Binding this site on the Roadblock/LC7 domain-containing protein posed a problem of mixed chemistry. Nonpolar and aromatic side chains on the target's helices and strands lay beside loops bearing acids, amides and a lysine. A binder had to cover the greasy surface without leaving the neighbouring polar groups stripped of water and short of partners.

Target sequence: MFKMDEIKNFINDLGITAFENNIKIAGLAIVSDSGTIVFQTDNWDLTNHGTKIINIVKGDSSFVLNDLEFTVVDTNTEGIVATNNGGMGHVIFVPFQGGVLVSYAMPQADPPKALTFLKTYTNELNGKV

Starting nanobody (VHH) sequence: QVQLVESGGGLVQPGGSLRLSCAASGFTFRKYLMIWVRQAPGKGPEWIAYINSDGLKYRDDSTKGRFTISRDNAKNTLYLQMTSLKPEDTALYYCARLNLPSKAEFYRGPGTQVTVSS

Structure prediction before any mutation:
Amino acid sequence: MFKMDEIKNFINDLGITAFENNIKIAGLAIVSDSGTIVFQTDNWDLTNHGTKIINIVKGDSSFVLNDLEFTVVDTNTEGIVATNNGGMGHVIFVPFQGGVLVSYAMPQADPPKALTFLKTYTNELNGKV
Amino acid sequence: QVQLVESGGGLVQPGGSLRLSCAASGFTFRKYLMIWVRQAPGKGPEWIAYINSDGLKYRDDSTKGRFTISRDNAKNTLYLQMTSLKPEDTALYYCARLNLPSKAEFYRGPGTQVTVSS
Repeated sequence: MFKMDEIKNFINDLGITAFENNIKIAGLAIVSDSGTIVFQTDNWDLTNHGTKIINIVKGDSSFVLNDLEFTVVDTNTEGIVATNNGGMGHVIFVPFQGGVLVSYAMPQADPPKALTFLKTYTNELNGKV
Repeated sequence: QVQLVESGGGLVQPGGSLRLSCAASGFTFRKYLMIWVRQAPGKGPEWIAYINSDGLKYRDDSTKGRFTISRDNAKNTLYLQMTSLKPEDTALYYCARLNLPSKAEFYRGPGTQVTVSS
């Protein structure tokens, strides 16, 4: 089991590196394959949405999270990018062994760059969730 | 009642430094993404930096690393440390909050004026 202090260190390292590389993410969550929210940043409440998040990764073309509608605009082997048509930002899903790393990216973000960045961090999550 | 009150602006010579503060009250500060925005006369608003309580932060490339955002959750206060100021940094600087989902309230303060002039 991934301990809470290990999660906090992971988030801190990811956050520092995102800042240094101008990756414009503002929220992060780790969701297990069972739909458990293992972690969510204080500013992004996904409580009770874990199963929905796992189902989105399985093939939804659009979805609602916290009253915002998102449309999937890119799907590739590394993950999924969904965008709010009203310009409120993006949600990026990066599957790993045991769950999904989920991020909220600002409207001004470059979603493919953010997805590639987040993918580099999923190796640390594999098998630990 | 939600309040955001900025301070620390003023007139400064090019190359100078200022530290802006944003005092927050009426909400659970740690649960919000906090943002510094500037707006020069005749221009649109420019989001220059943001920070959440979990170490996610950003600064706009236009500041070239001269500005540092930080927060003190125990004091409900947001900061912007500005160095090597240039005339083009002249603007009204205000702080704002955002909870994700963003349908929750975007709320801003009245701002503090920064003027960089010889």

Every effect on binding described here, like every structure, was predicted by computation and not measured. Residues were numbered sequentially along each chain, not by an antibody scheme. Each mutant was built on the best design so far, called the template, and ranked against it.

## Mutant 1: Y58R/R59W

The paired CDR2 replacements Y58R/R59W were expected to reduce affinity sharply. In the template, binder Y58 lay against target K24, and binder R59 against target F19. The mutant could not be placed reliably on the target, so its contacts were unknown. An arginine beside the lysine may have been repelled, or the tryptophan may have been too bulky, but the effects could not be separated.

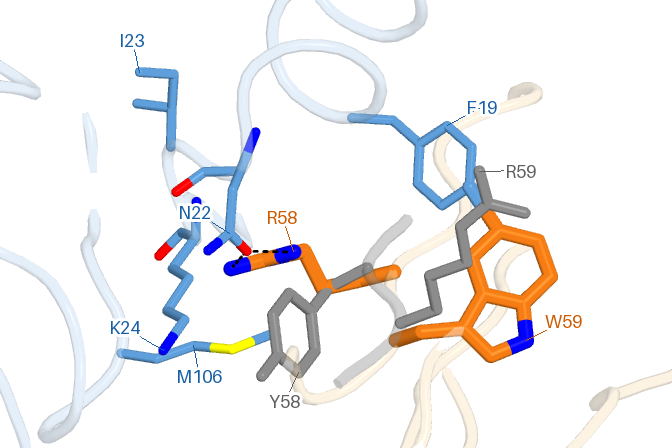
Y58R/R59W, with the old side chains in gray, the new ones in orange, and target F19, N22, I23, K24 and M106 in blue. Here and below, any dashes link polar atoms that lie close in one sampled model; the text follows the consensus of the predictions, so the two can differ.

## Mutant 2: K57I/L100F

With K57I/L100F, predicted affinity decreased steeply, and no dependable complex emerged. Binder K57 had rested on target F19. In CDR3, L100 had fitted against target A26, W44 and Y104 while its backbone hydrogen-bonded to that of target N43. A rigid ring might have disturbed this fit, although losing the lysine could also have been responsible.

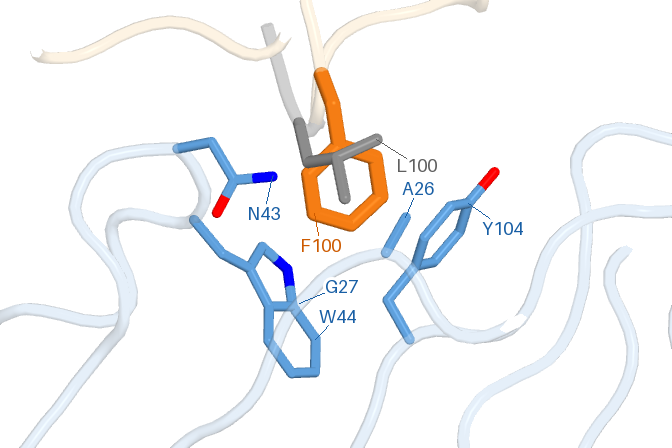
L100F among target A26, G27, N43, W44 and Y104.

## Mutant 3: D54K/G55N

D54K/G55N, in CDR2, was predicted to be very harmful. Binder D54 had touched target T41 and hydrogen-bonded to the backbone of target D42, despite the nearby like charge, while binder G55 only grazed target G15. Lysine offered a better charge match on paper, yet the binding geometry became uncertain. The aspartate's hydrogen bond or the glycine's flexibility may have mattered more than the repulsion.

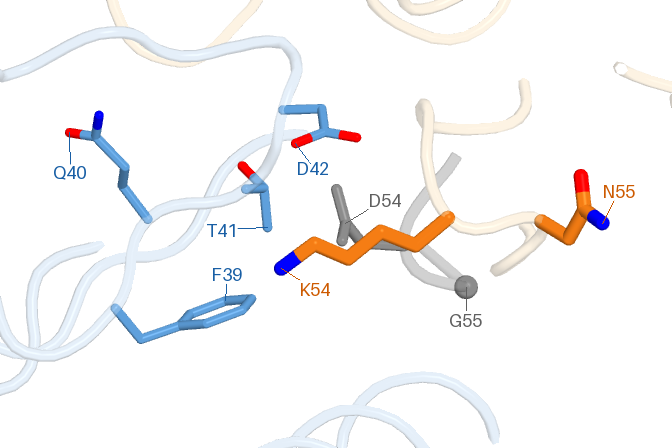
D54K/G55N laid onto the template's pose, beside target F39, Q40, T41 and D42.

## Mutant 4: G55E

The single mutant G55E was expected to be a far weaker binder. It had no reliable bound position, and the glycine's marginal contact with target G15 did not explain the loss. Glycine permits backbone angles that other residues resist, so the CDR2 turn may have depended on it, which would also fit mutant 3.

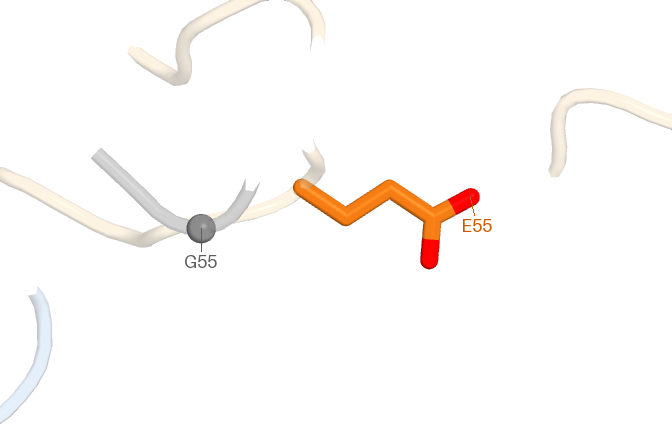
G55E laid onto the template's pose, with no target residue near enough to be drawn.

## Mutant 5: Y50V/S53K

Y50V/S53K was expected to hurt binding badly. Binder Y50, in CDR2, had hydrogen-bonded to the backbone of target K24 and I25 and covered target A26 and M106, whereas binder S53 merely brushed target D42. The new contacts could not be established. Valine lacks both the reach and the hydroxyl of tyrosine, a plausible cause, but the added lysine may have contributed.

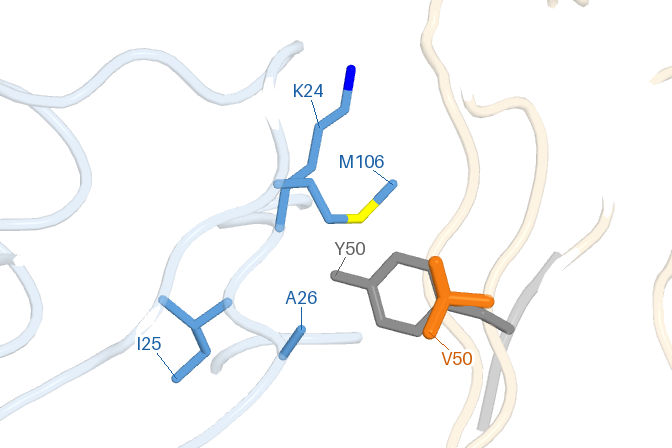
Y50V with target K24, I25, A26 and M106.

## Mutant 6: K57E

Predicted affinity decreased greatly with K57E, and no trustworthy arrangement of the complex remained. Binder K57 had lain on F19 of a target helix. Lysine suits an aromatic face through its long hydrocarbon stem and positive tip, and the shorter, negative glutamate was probably a poor substitute.

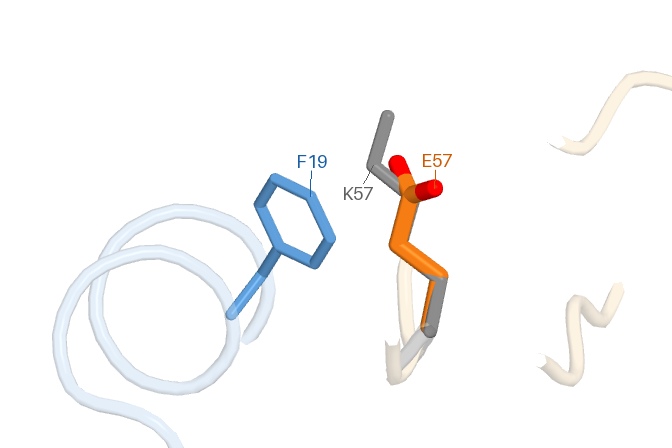
K57E beside target F19.

## Mutant 7: K31N

K31N, in CDR1, was predicted to be strongly harmful. Binder K31 had made only glancing contact with target D42 and N43, and the mutant's placement was unresolved. Losing a positive charge near this acidic loop may have mattered, but the contacts did not account for so large an effect.

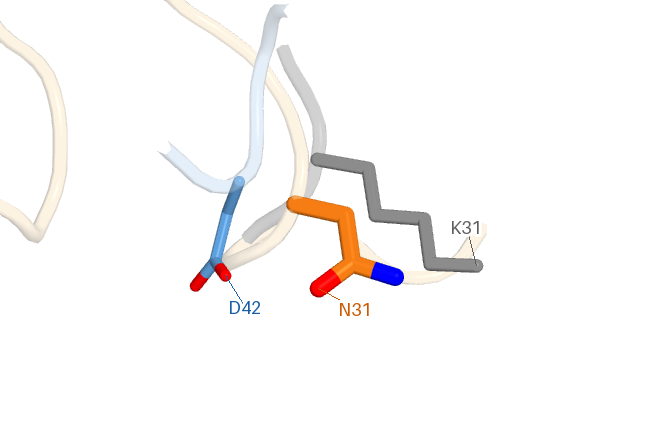
K31N beside target D42.

## Mutant 8: R30P/S102T

R30P/S102T was expected to reduce affinity. Binder R30, in CDR1, had formed a salt bridge with target D42, which the proline scarcely reached. In CDR3, S102 had lacked a steady partner, and T102 only skimmed target L68 and M88. The lost ion pair seemed the likelier cause, though neither replacement was tested alone.

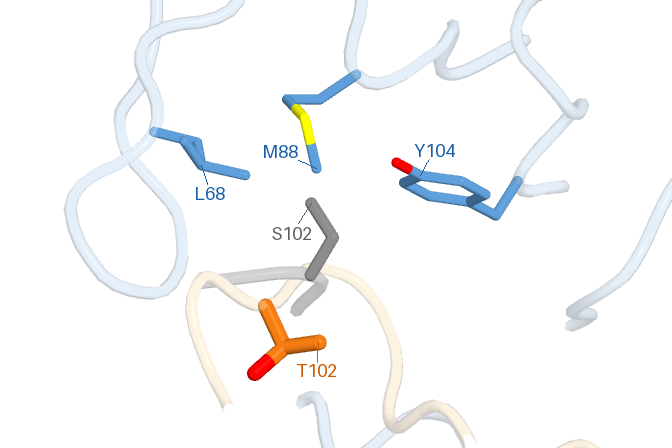
S102T with target L68, M88 and Y104.

## Mutant 9: R59Y

R59Y was expected to give a much weaker binder. The contact between binder R59 and target F19 gave way to a complex too uncertain to interpret. Both mutants with an aromatic residue here fared poorly, suggesting that the target's ring was better served by a flexible, positive side chain than by another ring. The starting design was still the template.

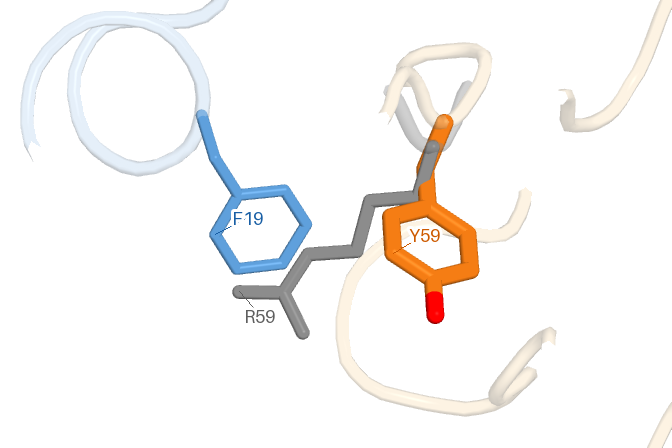
R59Y beside target F19.

## Mutant 10: R30H/L98W

R30H/L98W was expected to enhance affinity. Binder H30 held target D42 through a hydrogen bond in place of the salt bridge. In CDR3, L98 had made no lasting contact, whereas W98 reached target M88, Y104 and M106. Covering this nonpolar patch while keeping a polar link to the acidic loop may have helped, but neither replacement could be credited alone. Both were carried forward in the new template.

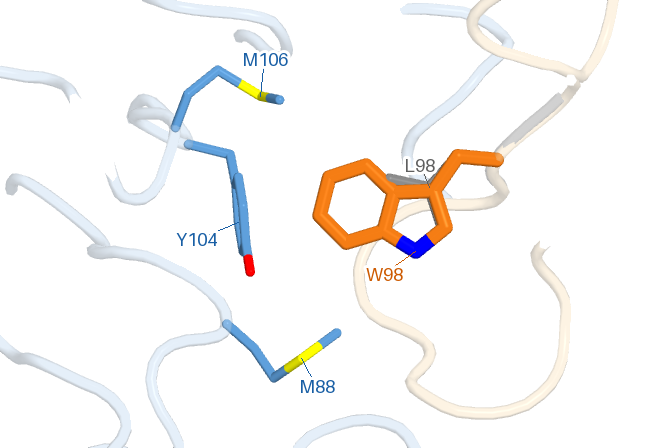
L98W with target M88, Y104 and M106.

## Mutant 11: P101N

Predicted affinity increased with P101N, in CDR3. In the updated template, binder P101 had leaned on target L65, L68, F70 and Y104, with a hydrogen bond from its backbone to target N66. N101 instead sat against target W44, D45 and N66, hydrogen-bonding to N66 and to the backbone of D45. An amide can both donate and accept hydrogen bonds, which probably suited these polar loops. The template became R30H/L98W/P101N.

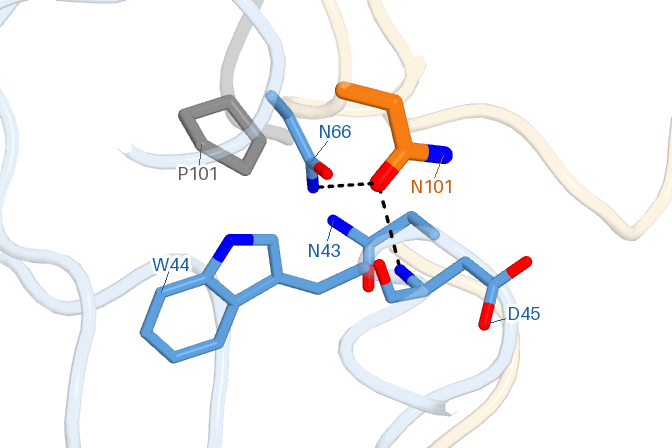
P101N with target N43, W44, D45 and N66, the old binder laid onto the new pose.

## Mutant 12: Y32R/S102D

Y32R/S102D was predicted to be severely harmful. Binder position 32, in CDR1, only grazed target N43 with either side chain. Binder S102 had lightly touched target N66, but D102 brought its negative charge close to target D67. Binder H30 also lost its hydrogen bond to target D42, against which binder K31 now settled. Repulsion between the aspartates was a reasonable explanation, though the CDR1 change could have shared the blame.

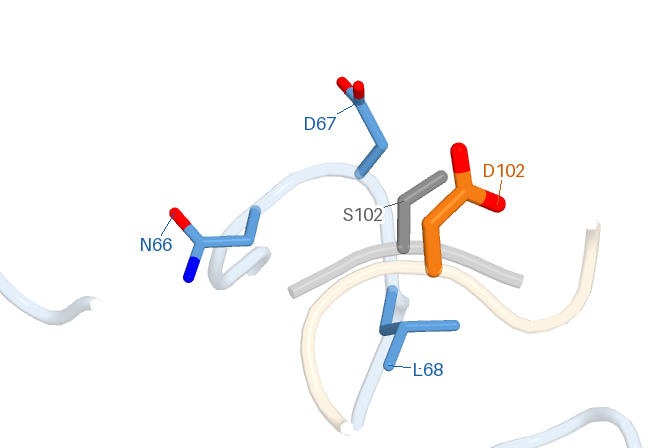
S102D with target N66, D67 and L68.

## Mutant 13: N101F

N101F was expected to hurt binding. The phenylalanine kept contact with target W44 and N66 and added target Y104, but gave up the asparagine's hydrogen bonds to target D45 and N66. Together with the proline comparison, this suggested that polar pairing was worth more here than nonpolar surface.

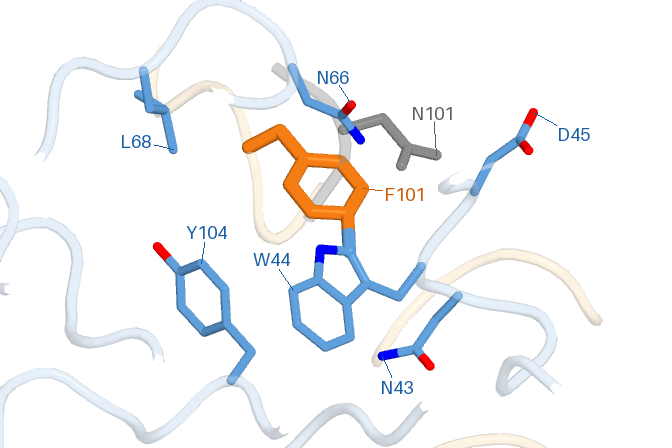
N101F among target N43, W44, D45, N66, L68 and Y104.

## Mutant 14: Y50I

With Y50I, predicted affinity decreased. Isoleucine still covered target A26 and M106 but could not hydrogen-bond to the backbone of target K24 and I25. Elsewhere, binder W47, L56 and Y58 gained contacts with target Q108, L28 and M106, respectively, while binder H30 and N101 lost their hydrogen bonds to target D42 and D45. The tyrosine may therefore have helped align the whole interface, consistent with mutant 5.

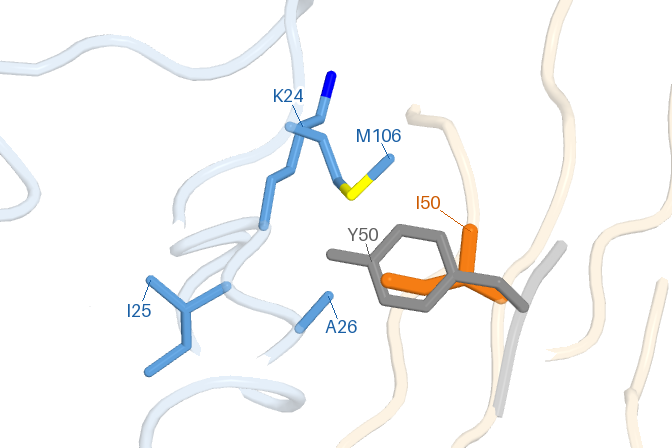
Y50I with target K24, I25, A26 and M106.

## Mutant 15: K57E/W98F

K57E/W98F was expected to reduce affinity drastically. Binder K57 had contacted target F19, and binder W98 had covered target M88, Y104 and M106, but the mutant gave no credible bound structure. K57E alone had been very damaging in the starting design and could have sufficed here, so little could be concluded about W98F.

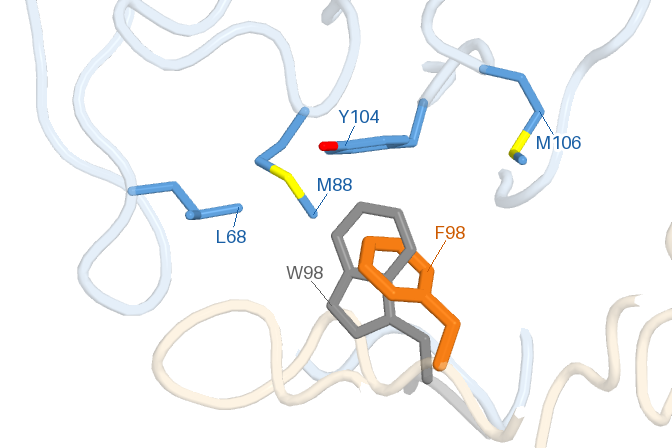
W98F with target L68, M88, Y104 and M106.

## Mutant 16: W98T

W98T was predicted to be harmless, ranking about level with the template. Threonine gave up the tryptophan's contacts with target M88, Y104 and M106 and found no steady partner. However, binder N101 gained a backbone-to-backbone hydrogen bond with target D67, and binder S102 both touched and hydrogen-bonded to that aspartate. These gains may have offset the lost packing. The template was left unchanged.

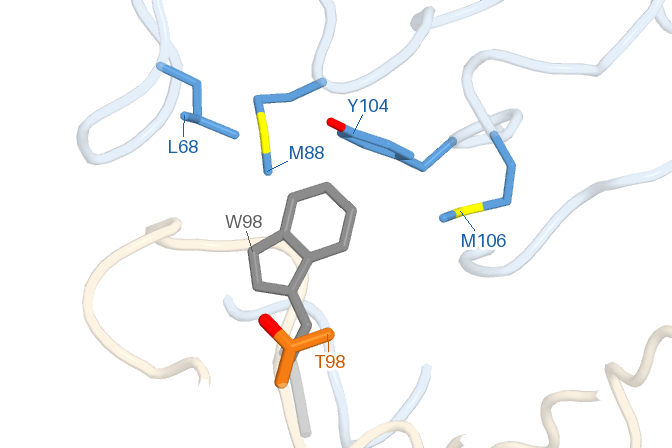
W98T with target L68, M88, Y104 and M106.

## The resulting design

The best design in the series was mutant 11, carrying R30H/L98W/P101N. It was expected to be a far stronger binder than the start, and its interface was modelled with confidence.

Final sequence: QVQLVESGGGLVQPGGSLRLSCAASGFTFHKYLMIWVRQAPGKGPEWIAYINSDGLKYRDDSTKGRFTISRDNAKNTLYLQMTSLKPEDTALYYCARWNLNSKAEFYRGPGTQVTVSS

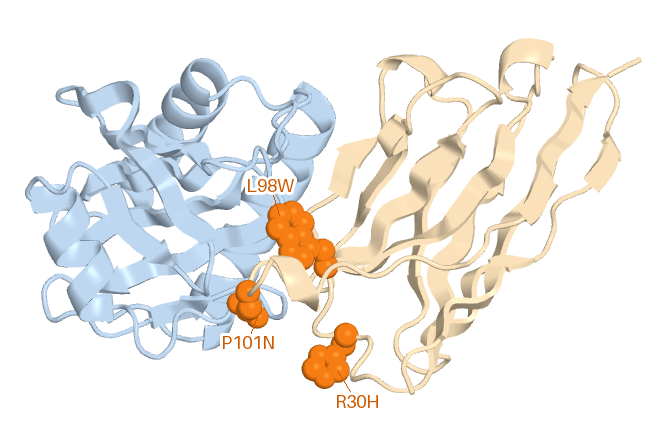
The whole final complex, with the target in pale blue, the binder in pale orange, and the side chains that differ from the start as orange spheres.

## What the target wanted

In the binder's CDR2, the predictions favored Y50, able to cover target A26 and M106 while bonding to the nearby backbone, along with glycine at 55 and long, positive side chains at 57 and 59 against target F19. In CDR3, they favored a hydrogen-bonding amide at 101, between target D45 and N66. The best design also kept a hydrogen-bond partner for target D42 at position 30, and L100 against target A26, W44 and Y104, though neither position was varied alone. Binder position 98 was more permissive, accepting tryptophan or threonine.

The predictions argued against reversing the binder's charge at 57, trading K31 for asparagine, putting an aromatic ring at 59 or 101, or replacing Y50 with an aliphatic residue. Less certainly, they also disfavored an acid at 102, beside target D67.